Q: The target is a transposase IS200-like domain-containing protein from Cytophagaceae, possibly just one domain of it: MKKYTFQPQAYYHISRRVAENAVLFREHDDYIHFLFLYCRQVQPIARTFAYCLLPDSFHLLIQFRDIAALNRHLEKTGEAPDLLEESCCNYLENQLDAFVENYEKSIPAHEYVSAAERLTAEWRCEEIADAVLAAQFVHLLHLFPAYHLQIQPDTFWPYSSLHSLKSDRHTFVERDIVHRWFGGREAFIRDASQVQVEIS

The starting nanobody is: EVQLVESGGGLVQAGGSLRLSCAASGSIFGLFIMGWYRQAPGKQRVVVASINFRGIAIYSNSVKGRFTISRDNAKNTVYLQMNSLKPEDTAVYYCWLYLIFKGFYWGQGTQVTVSS

This is the structural model for those sequences.
Amino acid sequence: MKKYTFQPQAYYHISRRVAENAVLFREHDDYIHFLFLYCRQVQPIARTFAYCLLPDSFHLLIQFRDIAALNRHLEKTGEAPDLLEESCCNYLENQLDAFVENYEKSIPAHEYVSAAERLTAEWRCEEIADAVLAAQFVHLLHLFPAYHLQIQPDTFWPYSSLHSLKSDRHTFVERDIVHRWFGGREAFIRDASQVQVEIS
Amino acid sequence: EVQLVESGGGLVQAGGSLRLSCAASGSIFGLFIMGWYRQAPGKQRVVVASINFRGIAIYSNSVKGRFTISRDNAKNTVYLQMNSLKPEDTAVYYCWLYLIFKGFYWGQGTQVTVSS
Repeated sequence: MKKYTFQPQAYYHISRRVAENAVLFREHDDYIHFLFLYCRQVQPIARTFAYCLLPDSFHLLIQFRDIAALNRHLEKTGEAPDLLEESCCNYLENQLDAFVENYEKSIPAHEYVSAAERLTAEWRCEEIADAVLAAQFVHLLHLFPAYHLQIQPDTFWPYSSLHSLKSDRHTFVERDIVHRWFGGREAFIRDASQVQVEIS
Repeated sequence: EVQLVESGGGLVQAGGSLRLSCAASGSIFGLFIMGWYRQAPGKQRVVVASINFRGIAIYSNSVKGRFTISRDNAKNTVYLQMNSLKPEDTAVYYCWLYLIFKGFYWGQGTQVTVSS
């Protein structure tokens, strides 16, 4: 079975995690460095609607850019802008793999990263049929810290896109698009503040 | 195992209304989304409406203002109230459930036919 088939303009919830007994982010600076590399290497090929970084994994809600935009990006970097629909999947896969590899290599003295094969070999991908369903995943990703870390839903978790989406500060996240999905900024903020996790 | 059972489809005149129901059997907890998609003959499935565990609803542009999704937590049932129906709403309507970390579950579908 093929691992995944990435398509331009399609929406995805994608994630990767480290092996048992390892961590992907040990301290604040690891999260910030990951996001720095993400903005350089992933933002040119995908719109980002939400993210959640956890100590042992990360989750992204993205839409890959269209072929014309991908080829414009290649042209800007001095590469041949000749991507076709059938070759685009390999390009997108390779760019995501390169991003993760660059993050792993950029962490210089880490016994938990030096178990280097510790990230799974594959992306976990769920293709999301359209923006209507993608909008629901925005809220889900922001609740992952409560669900995964067993913390209260209203506990601040600094390594997700929730704060960026609720604020006016500069962000690489597609905040205006996300707000429109919910009927505006105030509607989004109202929905986001009504967080409760039911556990039974 | 979670199973989804749809009901409420049928034949209706343009401008009319129908109410679809989808009952989920089994236990659903935590973070979930329920919703409807539809598939017209020869076309791809498209999402119509969704509602999450907190009751937040999101609609496709083609049905916004005409359809309303709602949920009864006590019965694990989601409803789709379809008003001002048009012939282009004719399709098989499928209920779906997404459970966090478990994935998607789909119903068998119910036919909606809107005559002019």

Where does it sit?

A: On a mostly helical surface that includes target Leu133, Gln136, Phe137 and Leu140, with Glu126 on a neighbouring strand. All structures and outcomes here are computed predictions, not measurements. Numbering runs sequentially along each chain.

Q: Is the F101D variant predicted to be the better binder?

A: Yes, predicted better, so it becomes the current lead. In CDR3, Phe101 lies against target Phe144, Tyr147 and His148. Aspartate instead makes a salt bridge and a backbone hydrogen bond with target Arg124, which apparently outweigh the lost aromatic packing.

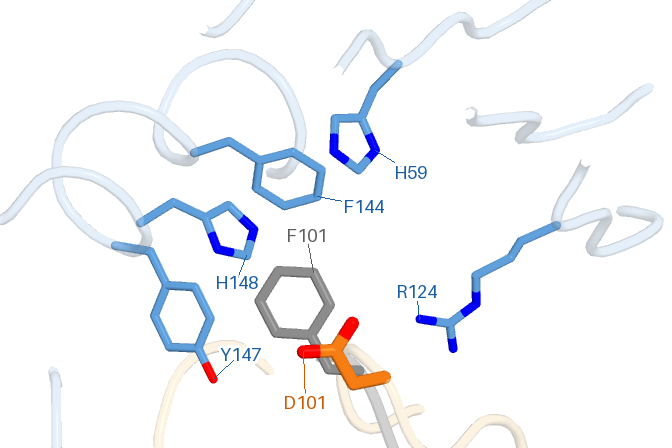
F101D, with the old side chain gray, the new one orange, and target residues including Arg124, Phe144 and Tyr147 blue. Dashes in these pictures mark polar contacts in a single prediction; the text follows the consensus of the predictions, so the two can differ.

Q: Will L31V with R54F let the binder engage more strongly?

A: Yes, more strongly in the prediction, and both carry forward. In CDR2, Arg54 only grazes the target, whereas phenylalanine rests on target Val195, Glu198 and Ile199. In CDR1, valine gives up Leu31's contacts with target Leu140, Phe144 and Tyr147. The new hydrophobic packing may compensate, but neither replacement is isolated.

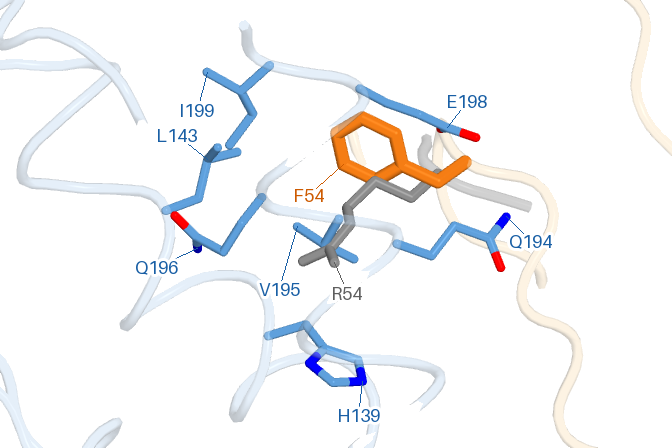
R54F beside target Val195, Glu198 and Ile199.

Q: How does N52A with Y98D stack up against the current lead?

A: Far behind in predicted binding, with no reliable placement. Tyr98 in CDR3 hydrogen-bonds to target Glu126 and packs against Phe137 and Leu140. Aspartate would remove the ring and bring like charges together, a plausible cause. Binder Asn52 only brushes target Gln136 and His139, though its replacement may contribute.

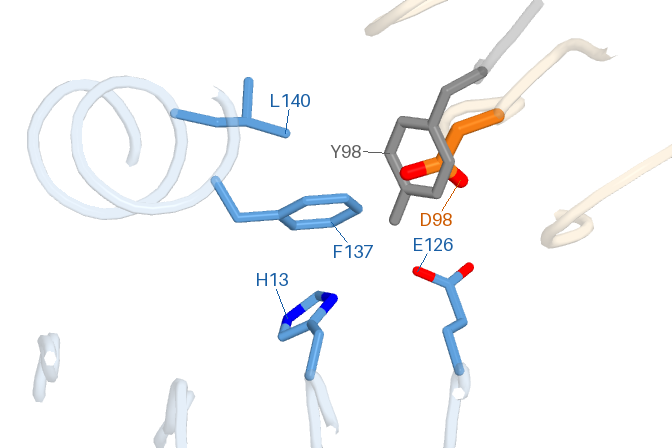
Y98D with target Glu126, Phe137 and Leu140.

Q: Is binding enhanced by Y98I with G103H?

A: No, predicted binding is greatly diminished, and the pose is uncertain. Isoleucine is hydrophobic but cannot supply tyrosine's hydrogen bond. Histidine adds bulk where CDR3's Gly103 skims target Arg124 and Glu126. Either could be responsible.

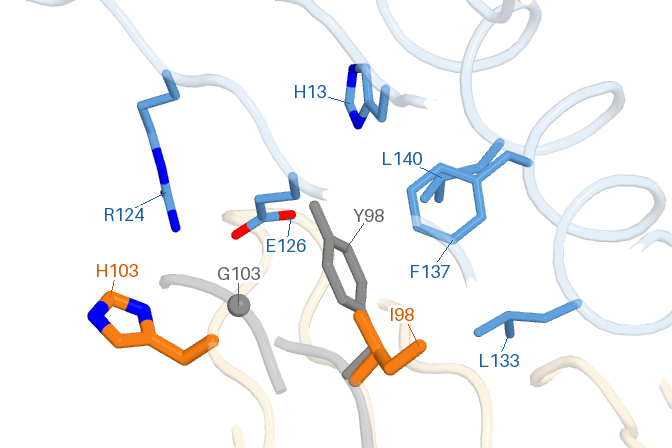
Y98I and G103H near target Arg124, Glu126 and Phe137.

Q: Should F29L with F54H be avoided?

A: Not necessarily; the pair is predicted neutral and is not kept. Binder position 29 loses only a faint contact with target Tyr147. His54 still meets target Val195 and Glu198, dropping Ile199 but adding a backbone hydrogen bond to Gln194, perhaps an even trade.

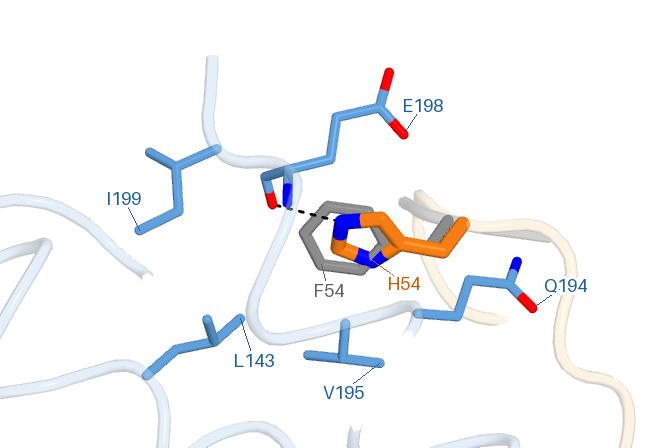
F54H beside target Gln194, Val195, Glu198 and Ile199.

Q: What would you expect G30N, F53I, I58Y and K102R together to do to binding?

A: Probably strengthen it, the prediction says, and all four join the current lead. In CDR2, Tyr58 keeps isoleucine's contacts with target Ala135, Gln136 and Phe182, leaves Val132, and adds hydrogen bonds to His139 and Asp191. Binder Asn30 hydrogen-bonds to target Tyr147, which glycine hardly reaches. Binder position 53 has no lasting contact either way, and Arg102 loses lysine's backbone bond to target Arg124. The new polar contacts may explain the gain, but the credit belongs to the group.

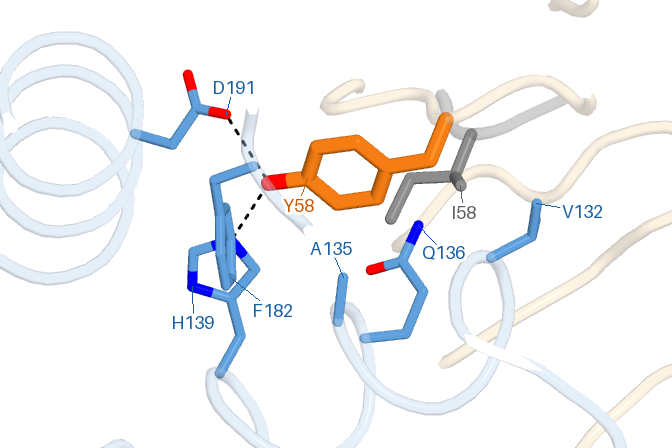
I58Y among target Gln136, His139, Phe182 and Asp191.

Q: Is I28L predicted to give a better binder?

A: No, predicted comparable, so Ile28 stays. Neither side chain at this CDR1 position makes a consistent target contact.

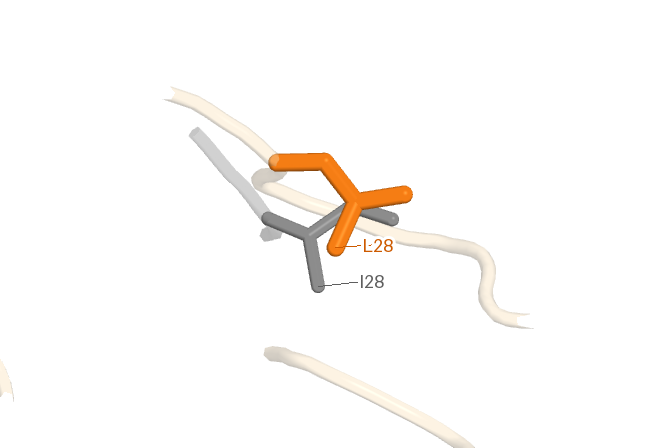
I28L, with no target residue close enough to draw.

Q: Will I33T with Y58R make the binder engage more strongly?

A: No, much less strongly, as modelled. Ile33 in CDR1 sits against target Gln136 and Phe137, while the smaller, more polar threonine only skims Leu133 and Gln136. Binder Arg58 bonds to the backbone of target Trp181 but abandons His139, Phe182 and Asp191. Both losses could loosen the interface.

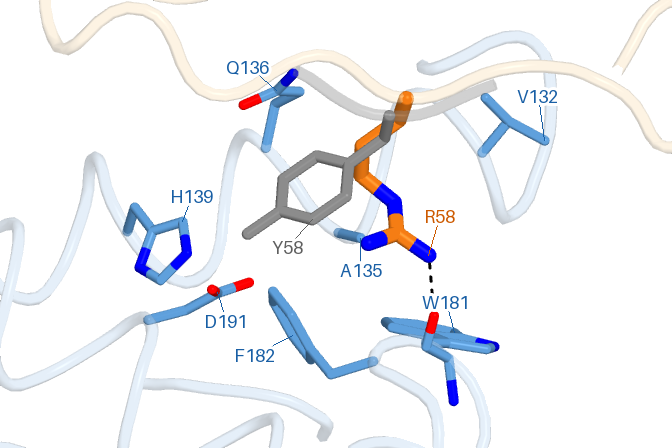
Y58R with target His139, Trp181, Phe182 and Asp191.

Q: How does the step combining N30V, I51Y, I56V and A57W compare with the current lead?

A: It is predicted far behind, without a dependable pose. Val30 cannot reproduce asparagine's side-chain hydrogen bonding to target Tyr147, and Val56 shortens a residue lying against target Asp191 and Gln194. Binder positions 51 and 57, previously just brushing target Gln136, gain large rings that might distort CDR2. The cause remains unresolved.

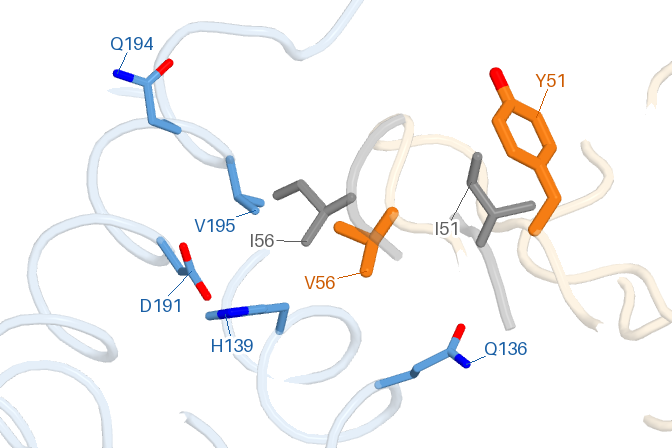
I56V and I51Y near target Gln136, Asp191 and Gln194.

Q: Do I33P, Y58R, I100Y and D101L enhance binding?

A: No, computed binding is sharply diminished, and no trustworthy complex emerges. Proline may strain CDR1, and arginine again removes the Tyr58 ring. In CDR3, tyrosine may crowd Ile100's place against target Leu140 and Tyr147, while leucine removes a negative charge near target Arg124. These effects cannot be separated.

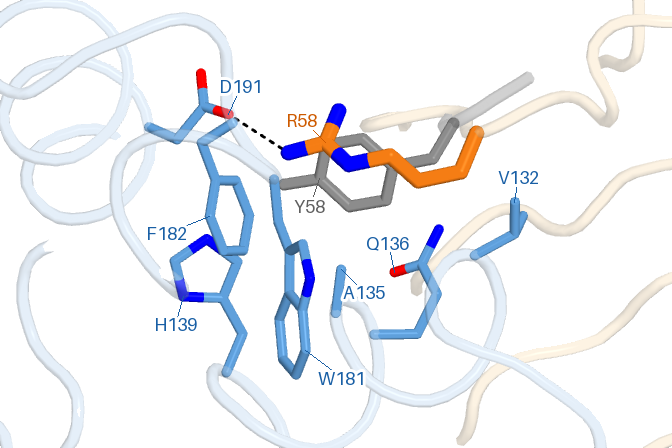
Y58R beside target Ala135, Gln136, His139 and Asp191.

Q: Should W96M with L99I be avoided?

A: No, this CDR3 pair boosts predicted binding and is carried forward. Methionine touches target Leu133 more lightly than tryptophan, and position 99 has no stable contact before or after. Meanwhile, binder Ile33 reaches target Leu133 and framework Tyr37 hydrogen-bonds to target Asp130, although binder Asp101 loses its backbone bond to target Arg124. Less bulk may let the binder settle differently, but the replaced residues' own contacts do not explain the gain.

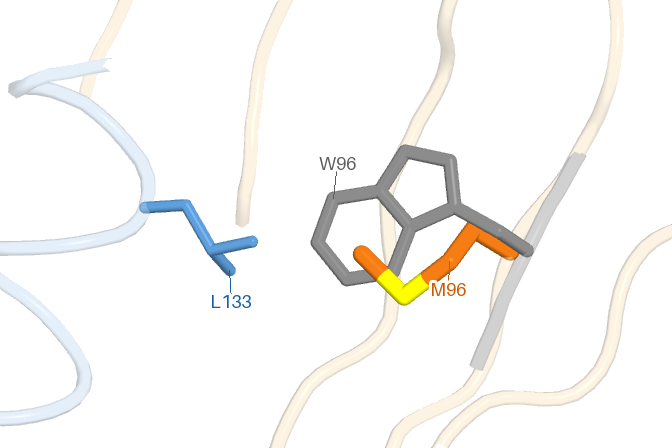
W96M next to target Leu133.

Q: What do you expect from F54A with Y58F?

A: Probably no change in predicted binding, so the current lead stands. Binder Ala54 loses target Leu143 and Ile199 but retains Val195, Glu198 and a backbone bond to Gln194. Binder Phe58 gives up tyrosine's hydrogen bonds, keeps most of its packing and adds target Val132. This suggests that neither the ring at 54 nor the hydroxyl at 58 is essential.

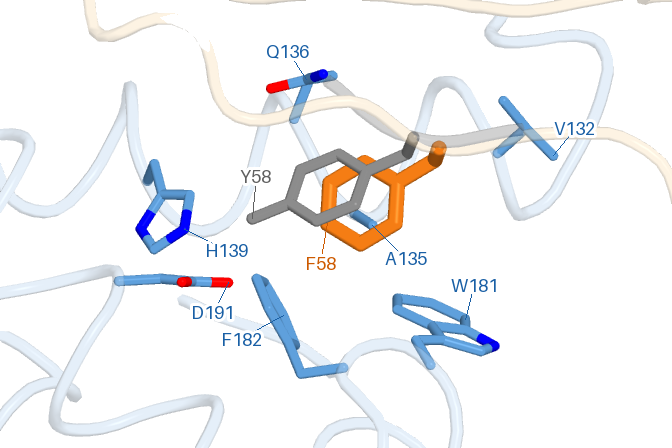
Y58F among target Val132, His139, Phe182 and Asp191.

Q: Is the variant with F32Q, F54W, Y59I and D101T the better binder?

A: No, predicted far worse. Phe32 in CDR1 covers target His139, Leu140 and Leu143, whereas glutamine keeps only Leu140. Binder Trp54 holds target Leu143 and Val195 but loses Glu198, Ile199 and the Gln194 bond. Binder positions 59 and 101 have only marginal contacts beforehand, so reduced packing at 32 and excess bulk at 54 seem likelier causes.

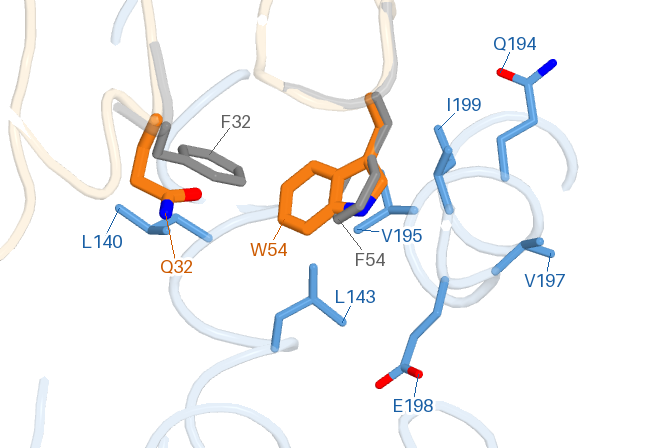
F54W and F32Q with target Leu140, Leu143, Val195 and Ile199.

Q: Will I51T with Y98R let it engage the target more strongly?

A: No, less strongly by prediction. Binder Arg98 forms a salt bridge with target Glu126 and keeps Phe137, but loses Leu140. Binder position 51 grazes target Gln136 either way. Charge pairing may only partly substitute for tyrosine's ring and hydroxyl.

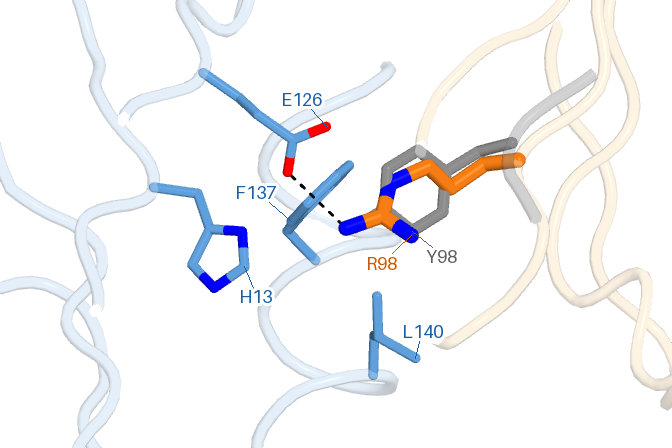
Y98R near target Glu126, Phe137 and Leu140.

Q: How does I33H stack up against the current lead?

A: Far behind on modelled binding. Histidine still meets target Leu133 and Gln136 but loses Phe137. Packing also disappears between binder Ser50 and target Gln136, and between binder Tyr58 and target His139. A polar ring probably fits this largely hydrophobic spot poorly.

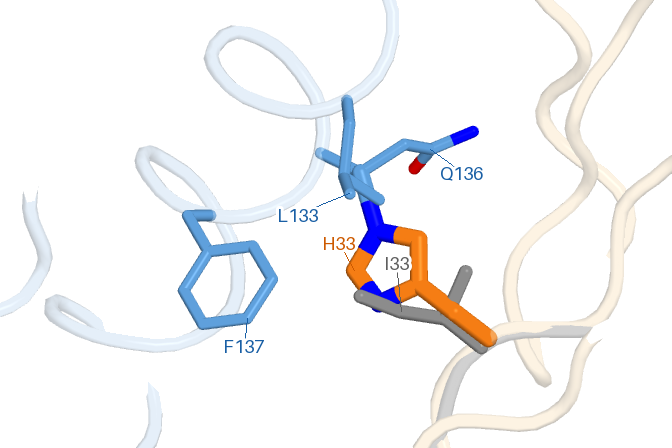
I33H among target Leu133, Gln136 and Phe137.

Q: Which design comes out best overall?

A: The one carrying G30N, L31V, F53I, R54F, I58Y, W96M, L99I, F101D and K102R. It is predicted to bind far better than the start, with a confidently modelled interface. Its sequence is: EVQLVESGGGLVQAGGSLRLSCAASGSIFNVFIMGWYRQAPGKQRVVVASINIFGIAYYSNSVKGRFTISRDNAKNTVYLQMNSLKPEDTAVYYCMLYIIDRGFYWGQGTQVTVSS

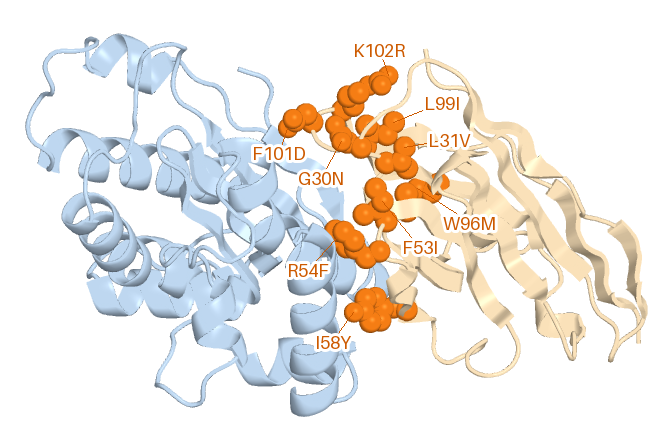
The final complex, with the target pale blue, the binder pale orange, and side chains that differ from the start as orange spheres.

Q: What does this target want from a binder?

A: The predictions favor hydrophobic cover over target Leu133, Phe137, Leu140 and Leu143, supplied by binder Phe32, Ile33, Tyr98, Ile100 and Phe104. Isoleucine at 33 has the most direct support, and tyrosine at 98 combines packing with a hydrogen bond to target Glu126. Polar contacts surround this patch: binder Ser50, Asn52 and the Ile56 backbone bond to target Gln136, binder Asn30 to target Tyr147, and binder Tyr37 to target Asp130.

They also favor tyrosine or phenylalanine at binder position 58, and aspartate over phenylalanine at 101. Position 54 accommodates phenylalanine, histidine or alanine in the combinations tried.

They argue against histidine at 33. With less certainty, because these come with other replacements, they also discourage threonine or proline at 33, glutamine at 32, tryptophan at 54, arginine at 58, large rings at 51 and 57, and replacing Tyr98.